Biochemist: What is the target, and where does the binder sit?

Structural biologist: It is a beta-hydroxyacyl-ACP dehydratase from Alistipes. A 73-residue minibinder pairs its strand with an exposed target strand and rests helices on the adjoining surface. All structures and binding changes here are computed predictions, unconfirmed by measurement.

Biochemist: The target sequence is: MKLLNDFFSIVHSEDTPDGCGYTLRLNADHAIFQAHFPGNPITPGVCIIQIVSELLELQTQQKPELRNIANVKFLNILSPQEHPEVQAEIRLAADENGNYKIKAALKSGDTLFAQLSIRYADDSES

The starting binder is: QNLDIELSFDLRPKGTTYEEIKARIEKALDKVIDEYAKRNPSLSLEEAREFVYSFFFGSKENFDFFFELLINR

Structure prediction before any mutation:
Amino acid sequence: MKLLNDFFSIVHSEDTPDGCGYTLRLNADHAIFQAHFPGNPITPGVCIIQIVSELLELQTQQKPELRNIANVKFLNILSPQEHPEVQAEIRLAADENGNYKIKAALKSGDTLFAQLSIRYADDSES
Amino acid sequence: QNLDIELSFDLRPKGTTYEEIKARIEKALDKVIDEYAKRNPSLSLEEAREFVYSFFFGSKENFDFFFELLINR
């Protein structure tokens, strides 16, 4: 885990039939936000993807390789100043080979920040 | 404040080097930049490129860190 308990923390989690819902708190004082950008912290798109990957790791207790970003949409800028807490809804499906498909959304109230459809695989596969 | 940035990557696991993965990500971002510039005709292609890279990766000083964050677990 590179971001969990440093860039963001989990305030609350709740199991769902096909995944998990999380309430996340962004660390507005983190060096990433200081660099991006001074006085105007904006969550980088790669950090959103990494958050989802770390939630997968937490949920599965596995570290599958990021294989394919089928689709990722960034719809609104996520600033920790405006939205210090964000909700992540994760839907997870696994096949028999340890491959995972994730559909995720990051939102706060009526504001949707990102929608992600990502596939992970063991890097020993081809 | 609507971003409307959409991307797709095919990151193959077969002995792909860091440089190959980085090149694939950069090619995917070229498509995003072209589409963003079309939707925002007041921006030059270079302005669209700067915005997309800065949104996705943050500061240029940290590009290698953010590439590693994306592809290295």
């Amino acid at each position: 885990m590179k971001l969990l308990n440093d860039f963001f923390s989990i305030v609350h989690s709740e199991d769902t039939p096909d995944g998990c819902g999380y309430t996340l708190r962004l660390n507005a004082d983190h060096a990433i936000f200081q660099a991006h950008f001074p006085g105007n912290p904006i969550t980088p798109g790669v950090c959103i993807i990494q958050i989802v990957s770390e939630l997968l790791e937490l949920q599965t207790q596995q570290k599958p390789e990021l294989r394919n970003i089928a689709n990722v949409k960034f719809l609104n800028i996520l600033s920790p100043q405006e939205h210090p807490e964000v909700q992540a809804e994760i839907r997870l499906a696994a096949d028999e080979n340890g491959n995972y498909k994730i559909k995720a959304a990051l939102k706060s109230g009526d504001t949707l920040f990102a929608q992600l459809s990502i596939r992970y695989a063991d890097d020993s596969e081809s | 404040q609507n971003l409307d940035i959409e991307l797709s990557f095919d990151l193959r696991p077969k002995g792909t080097t860091y440089e190959e993965i980085k090149a694939r990500i950069e090619k995917a971002l070229d498509k995003v930049i072209d589409e963003y510039a079309k939707r925002n005709p007041s921006l030059s292609l270079e302005e669209a490129r700067e915005f997309v890279y800065s949104f996705f990766f943050g500061s240029k000083e940290n590009f290698d860190f953010f590439f590693e964050l994306l592809i290295n677990r």

Does Leu3→Lys give the target a stronger partner?

Structural biologist: No, a weaker one is predicted. In the binder's opening loop, Leu3 lies against target Phe74, Leu75, Asn76 and Ile77, with a backbone hydrogen bond to Leu75. Lysine only grazes Phe74, probably because its charge suits this largely hydrophobic patch poorly. The starting design remains the incumbent, the best so far, on which each candidate is built.

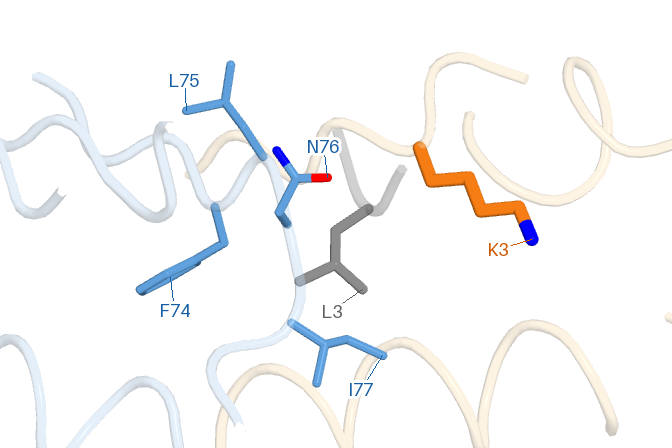
Leu3→Lys beside target Phe74 to Ile77, with the old side chain gray, the new one orange and target residues blue. Dashes in these pictures mark polar contacts in a single prediction; the text follows the consensus of the predictions, so the two can differ.

Biochemist: Does Ile5→Ala + Glu6→Tyr strengthen binding?

Structural biologist: No, predicted binding gets far weaker. In the binder's strand, Ala5 still touches target Phe74 but loses the backbone bond to it. Tyr6 stays against target Asn71 and Lys73 without glutamate's hydrogen bond to Asn71. Binder Leu3 loosens too, suggesting that the pairing frays, though this candidate cannot apportion blame.

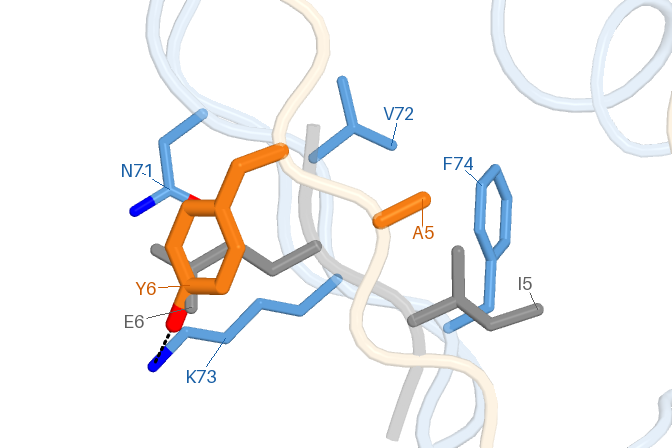
Ile5→Ala + Glu6→Tyr beside target Asn71 to Phe74.

Biochemist: How does binding shift, if at all, with Lys14→Glu?

Structural biologist: It doesn't shift appreciably in the model. This loop residue trades contact with target Ser126 for a salt bridge to target Arg67. Surface charge pairs often gain little because water competes for them.

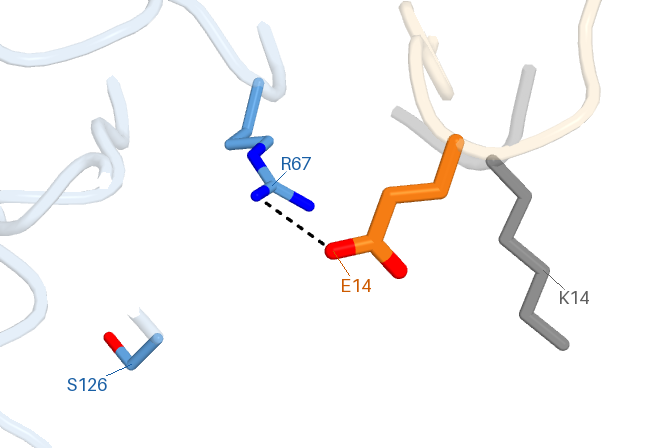
Lys14→Glu with target Arg67 and Ser126.

Biochemist: Does Leu69→Ile compromise recognition?

Structural biologist: No, predicted recognition is unaffected. In the binder's third helix, the similarly hydrophobic isoleucine keeps contact with target Gln50 and gives up target Lys2, apparently at little cost.

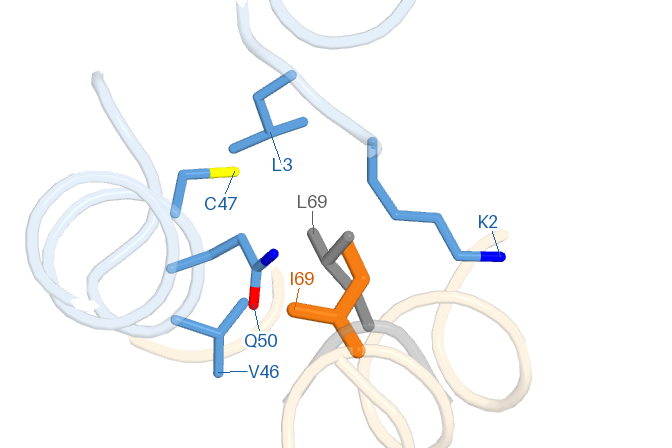
Leu69→Ile near target Lys2, Val46 and Gln50.

Biochemist: Is binding preserved with Asn2→Leu?

Structural biologist: Yes, essentially preserved in the prediction. Either loop side chain only brushes target Leu75 and Asn76, so leucine presumably buries little extra surface.

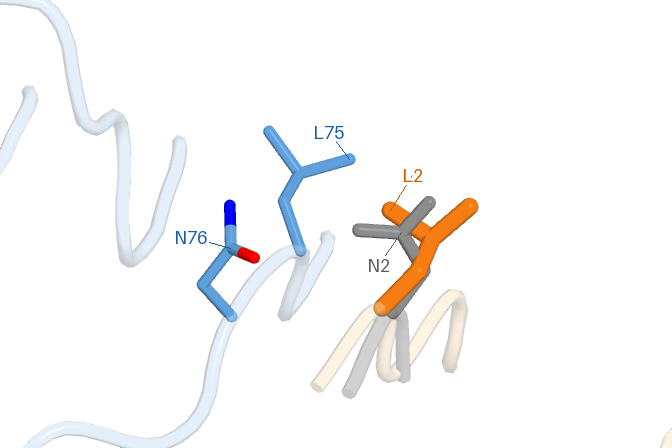
Asn2→Leu near target Leu75 and Asn76.

Biochemist: Does Ser54→Gly + Phe56→Leu make a stronger partner than the incumbent?

Structural biologist: No, an equivalent one, as modelled. In the binder's second helix, Gly54 loses a backbone bond to target His36 and packing against target Phe37. Leu56 keeps the backbone bonds to target Gly45 and Val46 and contact with target Phe74, but stops packing against Gly45, Val46 and Ile49. Binder Leu7 now reaches Phe74, perhaps compensating.

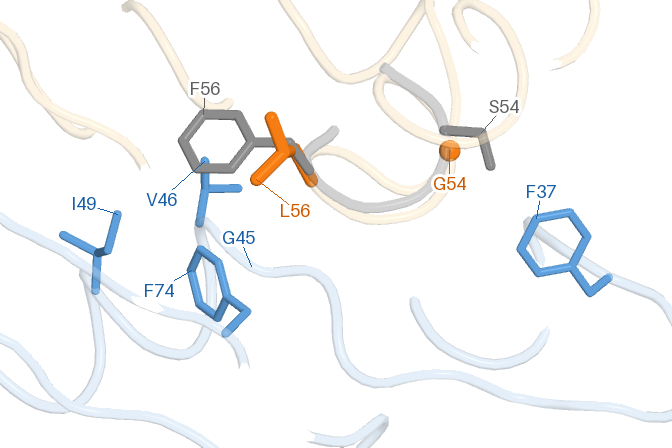
Ser54→Gly + Phe56→Leu among target Phe37, Gly45, Val46, Ile49 and Phe74.

Biochemist: Does Phe66→Tyr strengthen binding?

Structural biologist: No, computed binding stays about the same. This third-helix ring still rests on target Ile32, Pro44 and Val46 and adds Cys47. The hydroxyl seems tolerated without being useful.

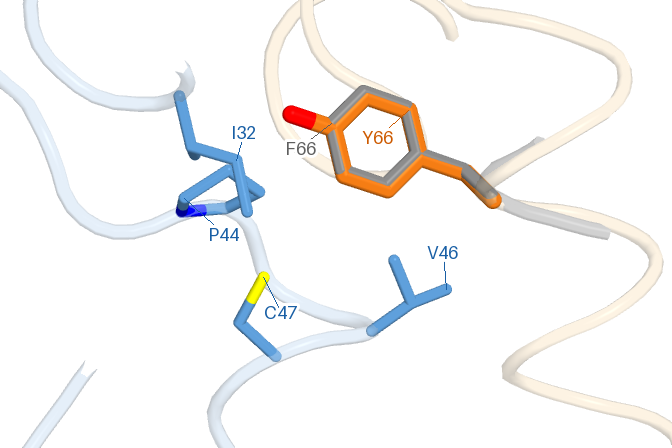
Phe66→Tyr with target Ile32, Pro44, Val46 and Cys47.

Biochemist: How does binding respond to Phe9→Val?

Structural biologist: It shifts upward in the prediction, and this candidate becomes the incumbent. Both residues lie against target Ile69 and share a backbone bond with it, and a few contacts elsewhere disappear, so contacts don't explain the gain. Valine's branched side chain favors strand geometry, which may steady the binder's strand.

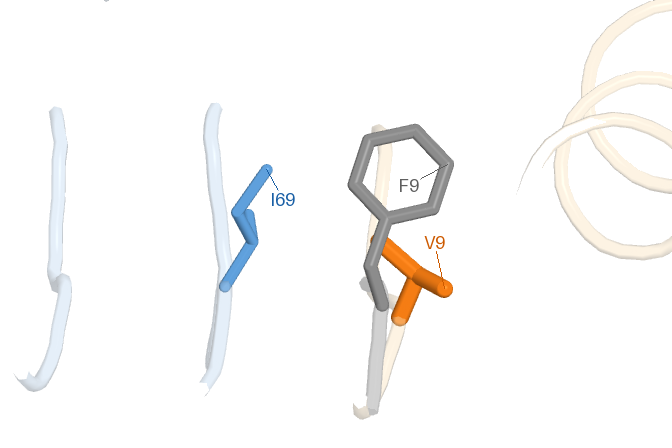
Phe9→Val beside target Ile69.

Biochemist: With Val9 carried forward, does Phe56→Leu + Ser59→Asn compromise recognition?

Structural biologist: No, modelled recognition is unaffected. Leu56 still nestles against target Gly45 and Phe74, though it loses the backbone bond to Gly45 and packing against target Val46. Binder loop residue 59 merely moves from skimming target His36 to skimming Ala35.

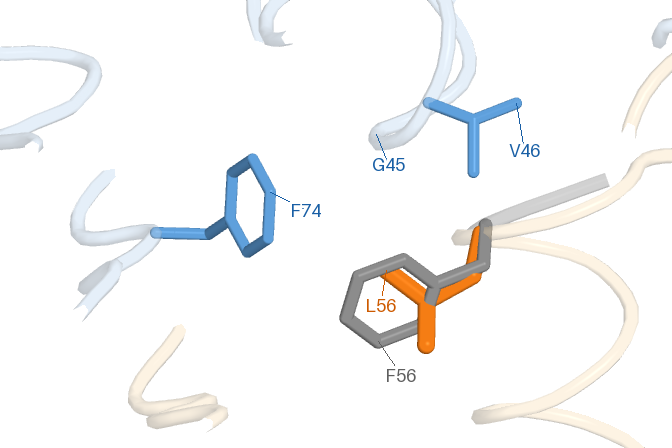
Phe56→Leu with target Gly45, Val46 and Phe74.

Biochemist: Is binding preserved with Val9→Asn + Ser54→Phe?

Structural biologist: No, it is predicted to fall sharply. Asn9 leaves target Ile69 and bonds to the backbone of Ala70 instead. Binder Ser8 loses its bond to Ala70, and binder Leu11 and Arg12 lose their backbone pairing with target Arg67. Phe54 gains contacts with target His36 and Phe37, so I suspect that polar asparagine disrupts the strand, although neither substitution is isolated.

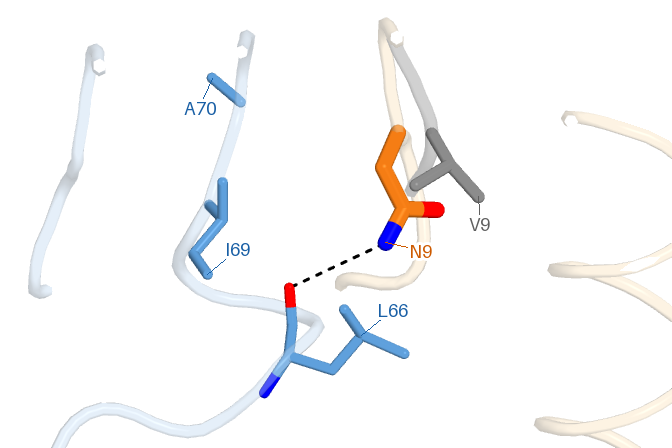
Val9→Asn with target Leu66, Ile69 and Ala70.

Biochemist: Does Leu69→Lys give the target a stronger partner?

Structural biologist: No, an equivalent one is expected. Leucine touches target Lys2, Val46 and Gln50, whereas lysine finds no lasting contact. Either that packing matters little, or new contacts from binder Ser8, Val9 and Leu11 offset its loss.

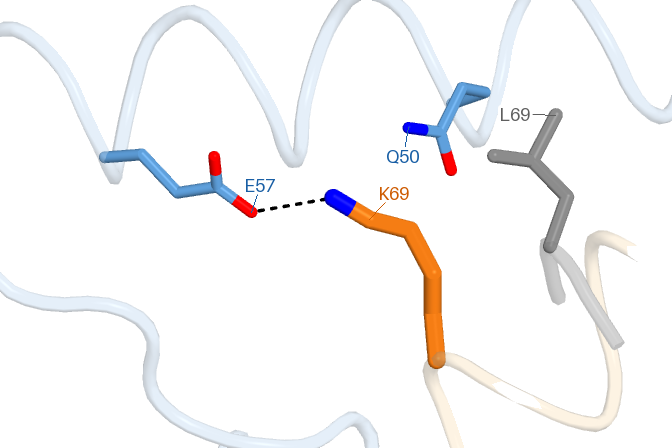
Leu69→Lys near target Gln50 and Glu57, with the old binder overlaid on the new pose.

Biochemist: Does Leu7→Asp strengthen binding?

Structural biologist: No, computed binding gets much weaker. Leu7 sits mid-strand, paired with the backbone of target Val72, and with aspartate the binder cannot be placed reliably. Aspartate is a poor strand former and costly to bury, which are plausible causes, but its contacts are unknown.

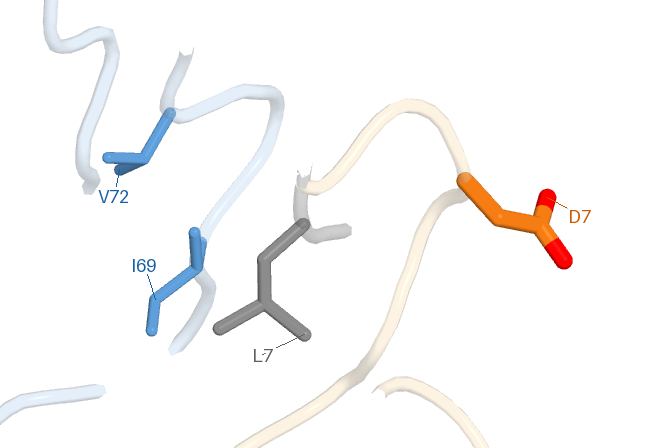
Leu7→Asp near target Ile69 and Val72, with the candidate overlaid on the earlier pose.

Biochemist: How does binding shift, if at all, with Ile5→Ala alone?

Structural biologist: It shifts far downward in the prediction. Ile5 lies against target Phe74 and bonds to its backbone, while the alanine candidate has no trustworthy bound arrangement. Both candidates carrying Ala5 fare badly, suggesting that this position needs hydrophobic bulk or isoleucine's preference for strands.

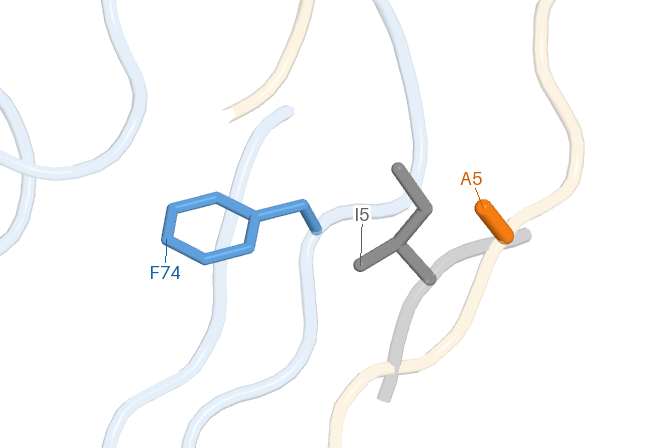
Ile5→Ala beside target Phe74.

Biochemist: Does Lys14→Pro compromise recognition?

Structural biologist: No, predicted recognition improves, and Pro14 joins Val9 in the incumbent. Lysine only grazes target Glu125, and proline only grazes target Arg67. Elsewhere, binder Ser8 and Ser54 gain hydrogen bonds to target Asn71 and His36 respectively, and binder Arg73 reaches target Ser53, though binder Phe56 stops packing against target Val46. Proline may help indirectly by stiffening the loop.

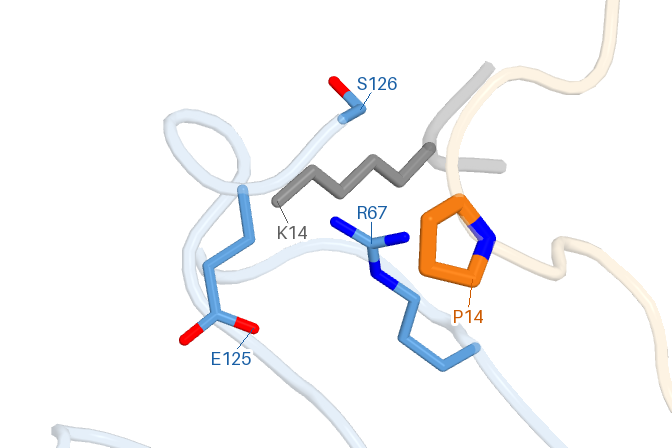
Lys14→Pro with target Arg67, Glu125 and Ser126.

Biochemist: Is binding preserved with Arg12→Lys?

Structural biologist: No, it's reduced in the model. Arg12, in that same loop, forms a salt bridge with target Glu65 and backbone bonds with target Arg67, packing against both. Lysine retains only a faint touch on Arg67. Positive charge alone seems insufficient, and arginine's reach and broad guanidinium group probably matter.

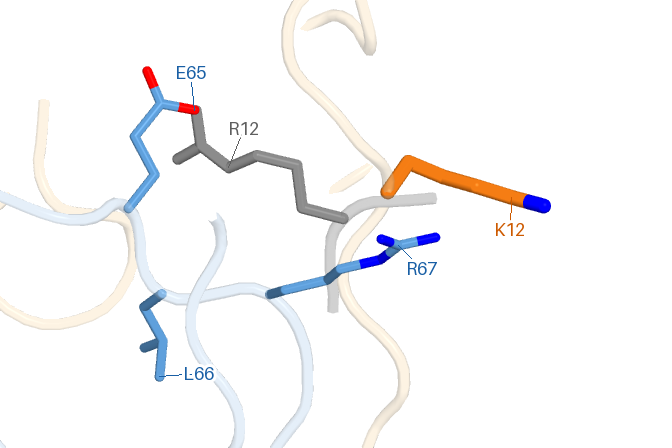
Arg12→Lys beside target Glu65, Leu66 and Arg67.

Biochemist: Does Asp10→Asn make a stronger partner than the incumbent?

Structural biologist: No, an equivalent one is predicted. Either strand residue hardly meets target Arg67 and Asn68, so removing the charge apparently changes little.

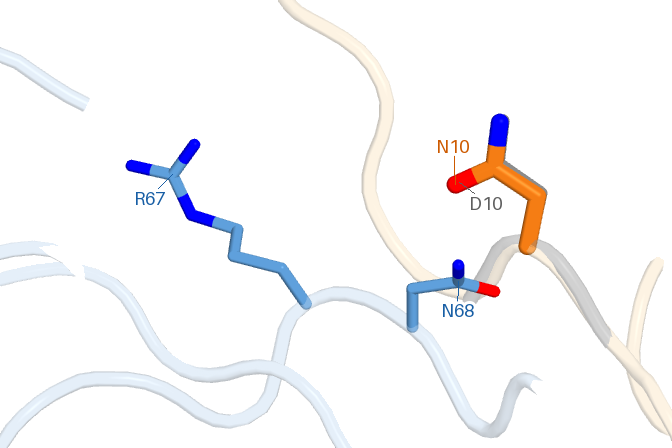
Asp10→Asn near target Arg67 and Asn68.

Biochemist: Does Phe57→Val strengthen binding?

Structural biologist: No, modelled binding gets weaker. From the binder's second helix, the ring presses against target Val46. Valine scarcely reaches it and is probably too short to cover this hydrophobic spot.

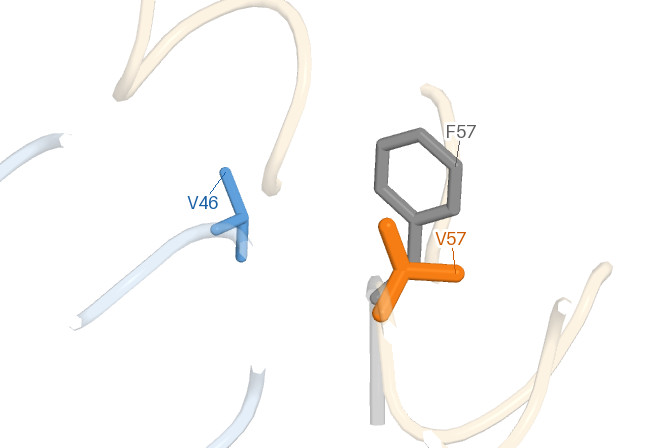
Phe57→Val beside target Val46.

Biochemist: How does binding respond to Asp10→Asn + Phe56→Leu?

Structural biologist: It is computed to shift upward, and both substitutions enter the incumbent. Asn10 still only brushes target Arg67 and Asn68. Leu56 keeps its contact with target Phe74 and backbone bond to target Val46, and trades packing against target Gly45 for a backbone bond. The smaller side chain may let the backbone settle better. Asn10 alone is neutral, which suggests a role for Leu56, but the earlier pairs containing Leu56 are neutral too, so any benefit seems to depend on context.

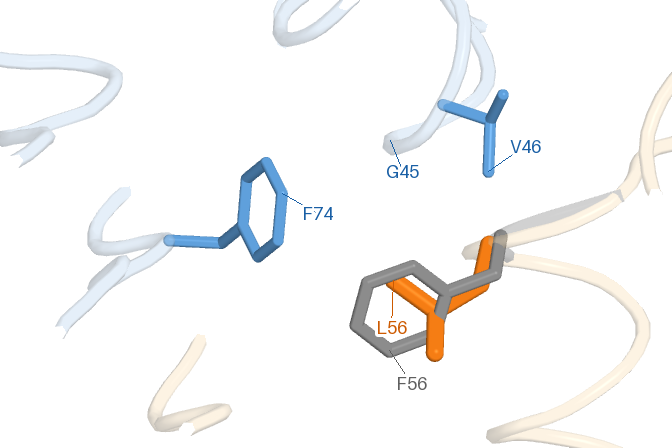
Phe56→Leu with target Gly45, Val46 and Phe74.

Biochemist: Does Phe55→Tyr + Asn72→Gly compromise recognition?

Structural biologist: Yes, predicted recognition is compromised. In the second helix, Tyr55 keeps its contacts with target Gly45 and Phe74 and adds Ile42. In the third, Gly72 gains a backbone bond to target Lys2 where asparagine has no stable contact. Despite further gains elsewhere, binder Leu69 and Leu70 both leave target Val46. Burying a hydroxyl or loosening the helix with glycine could be responsible, and this candidate cannot separate them.

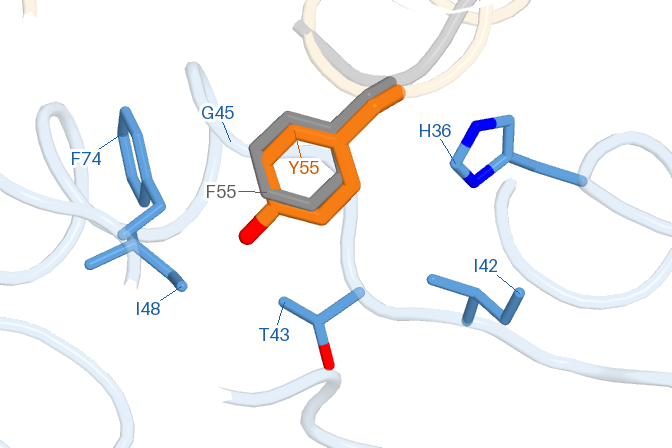
Phe55→Tyr among target His36, Ile42, Gly45 and Phe74.

Biochemist: Which design is best overall?

Structural biologist: The one carrying Phe9→Val + Asp10→Asn + Lys14→Pro + Phe56→Leu. It is predicted to bind far better than the start, with a confidently modelled interface.

Its sequence is: QNLDIELSVNLRPPGTTYEEIKARIEKALDKVIDEYAKRNPSLSLEEAREFVYSFLFGSKENFDFFFELLINR

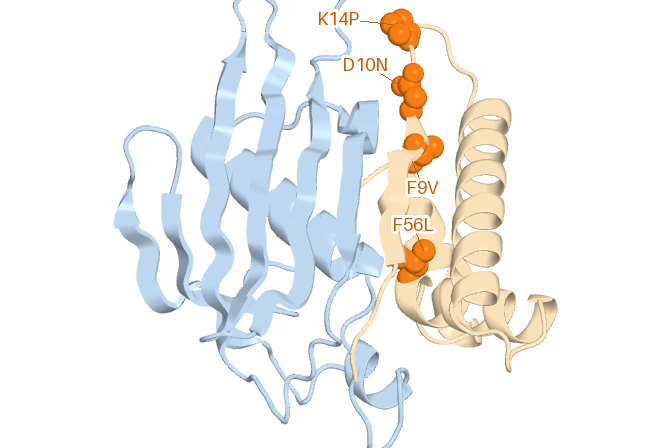
The final complex, with the target pale blue, the binder pale orange and side chains that differ from the start as orange spheres.

Biochemist: What does this target want from a binder?

Structural biologist: The predictions favor continuous backbone pairing along target Arg67 to Leu75, supported by hydrophobic binder residues: Leu3, Ile5, Leu7 and a compact, branched Val9. In the following binder loop, they favor arginine at 12, facing target Glu65, and proline at 14.

Around target Gly45, Val46 and Phe74, they favor a hydrophobic cluster of binder Phe55, Leu56 and Phe57, with the leucine's advantage appearing only in the design that also has Asn10 and Pro14. Either phenylalanine or tyrosine at binder position 66 covers target Ile32 and Pro44, and binder positions 2 and 69 tolerate the substitutions tried.

In the binder, the predictions argue against lysine at 3, aspartate at 7, smaller side chains at 5 or 57, and treating lysine as a stand-in for Arg12. Less certainly, they also disfavor a polar residue at 9.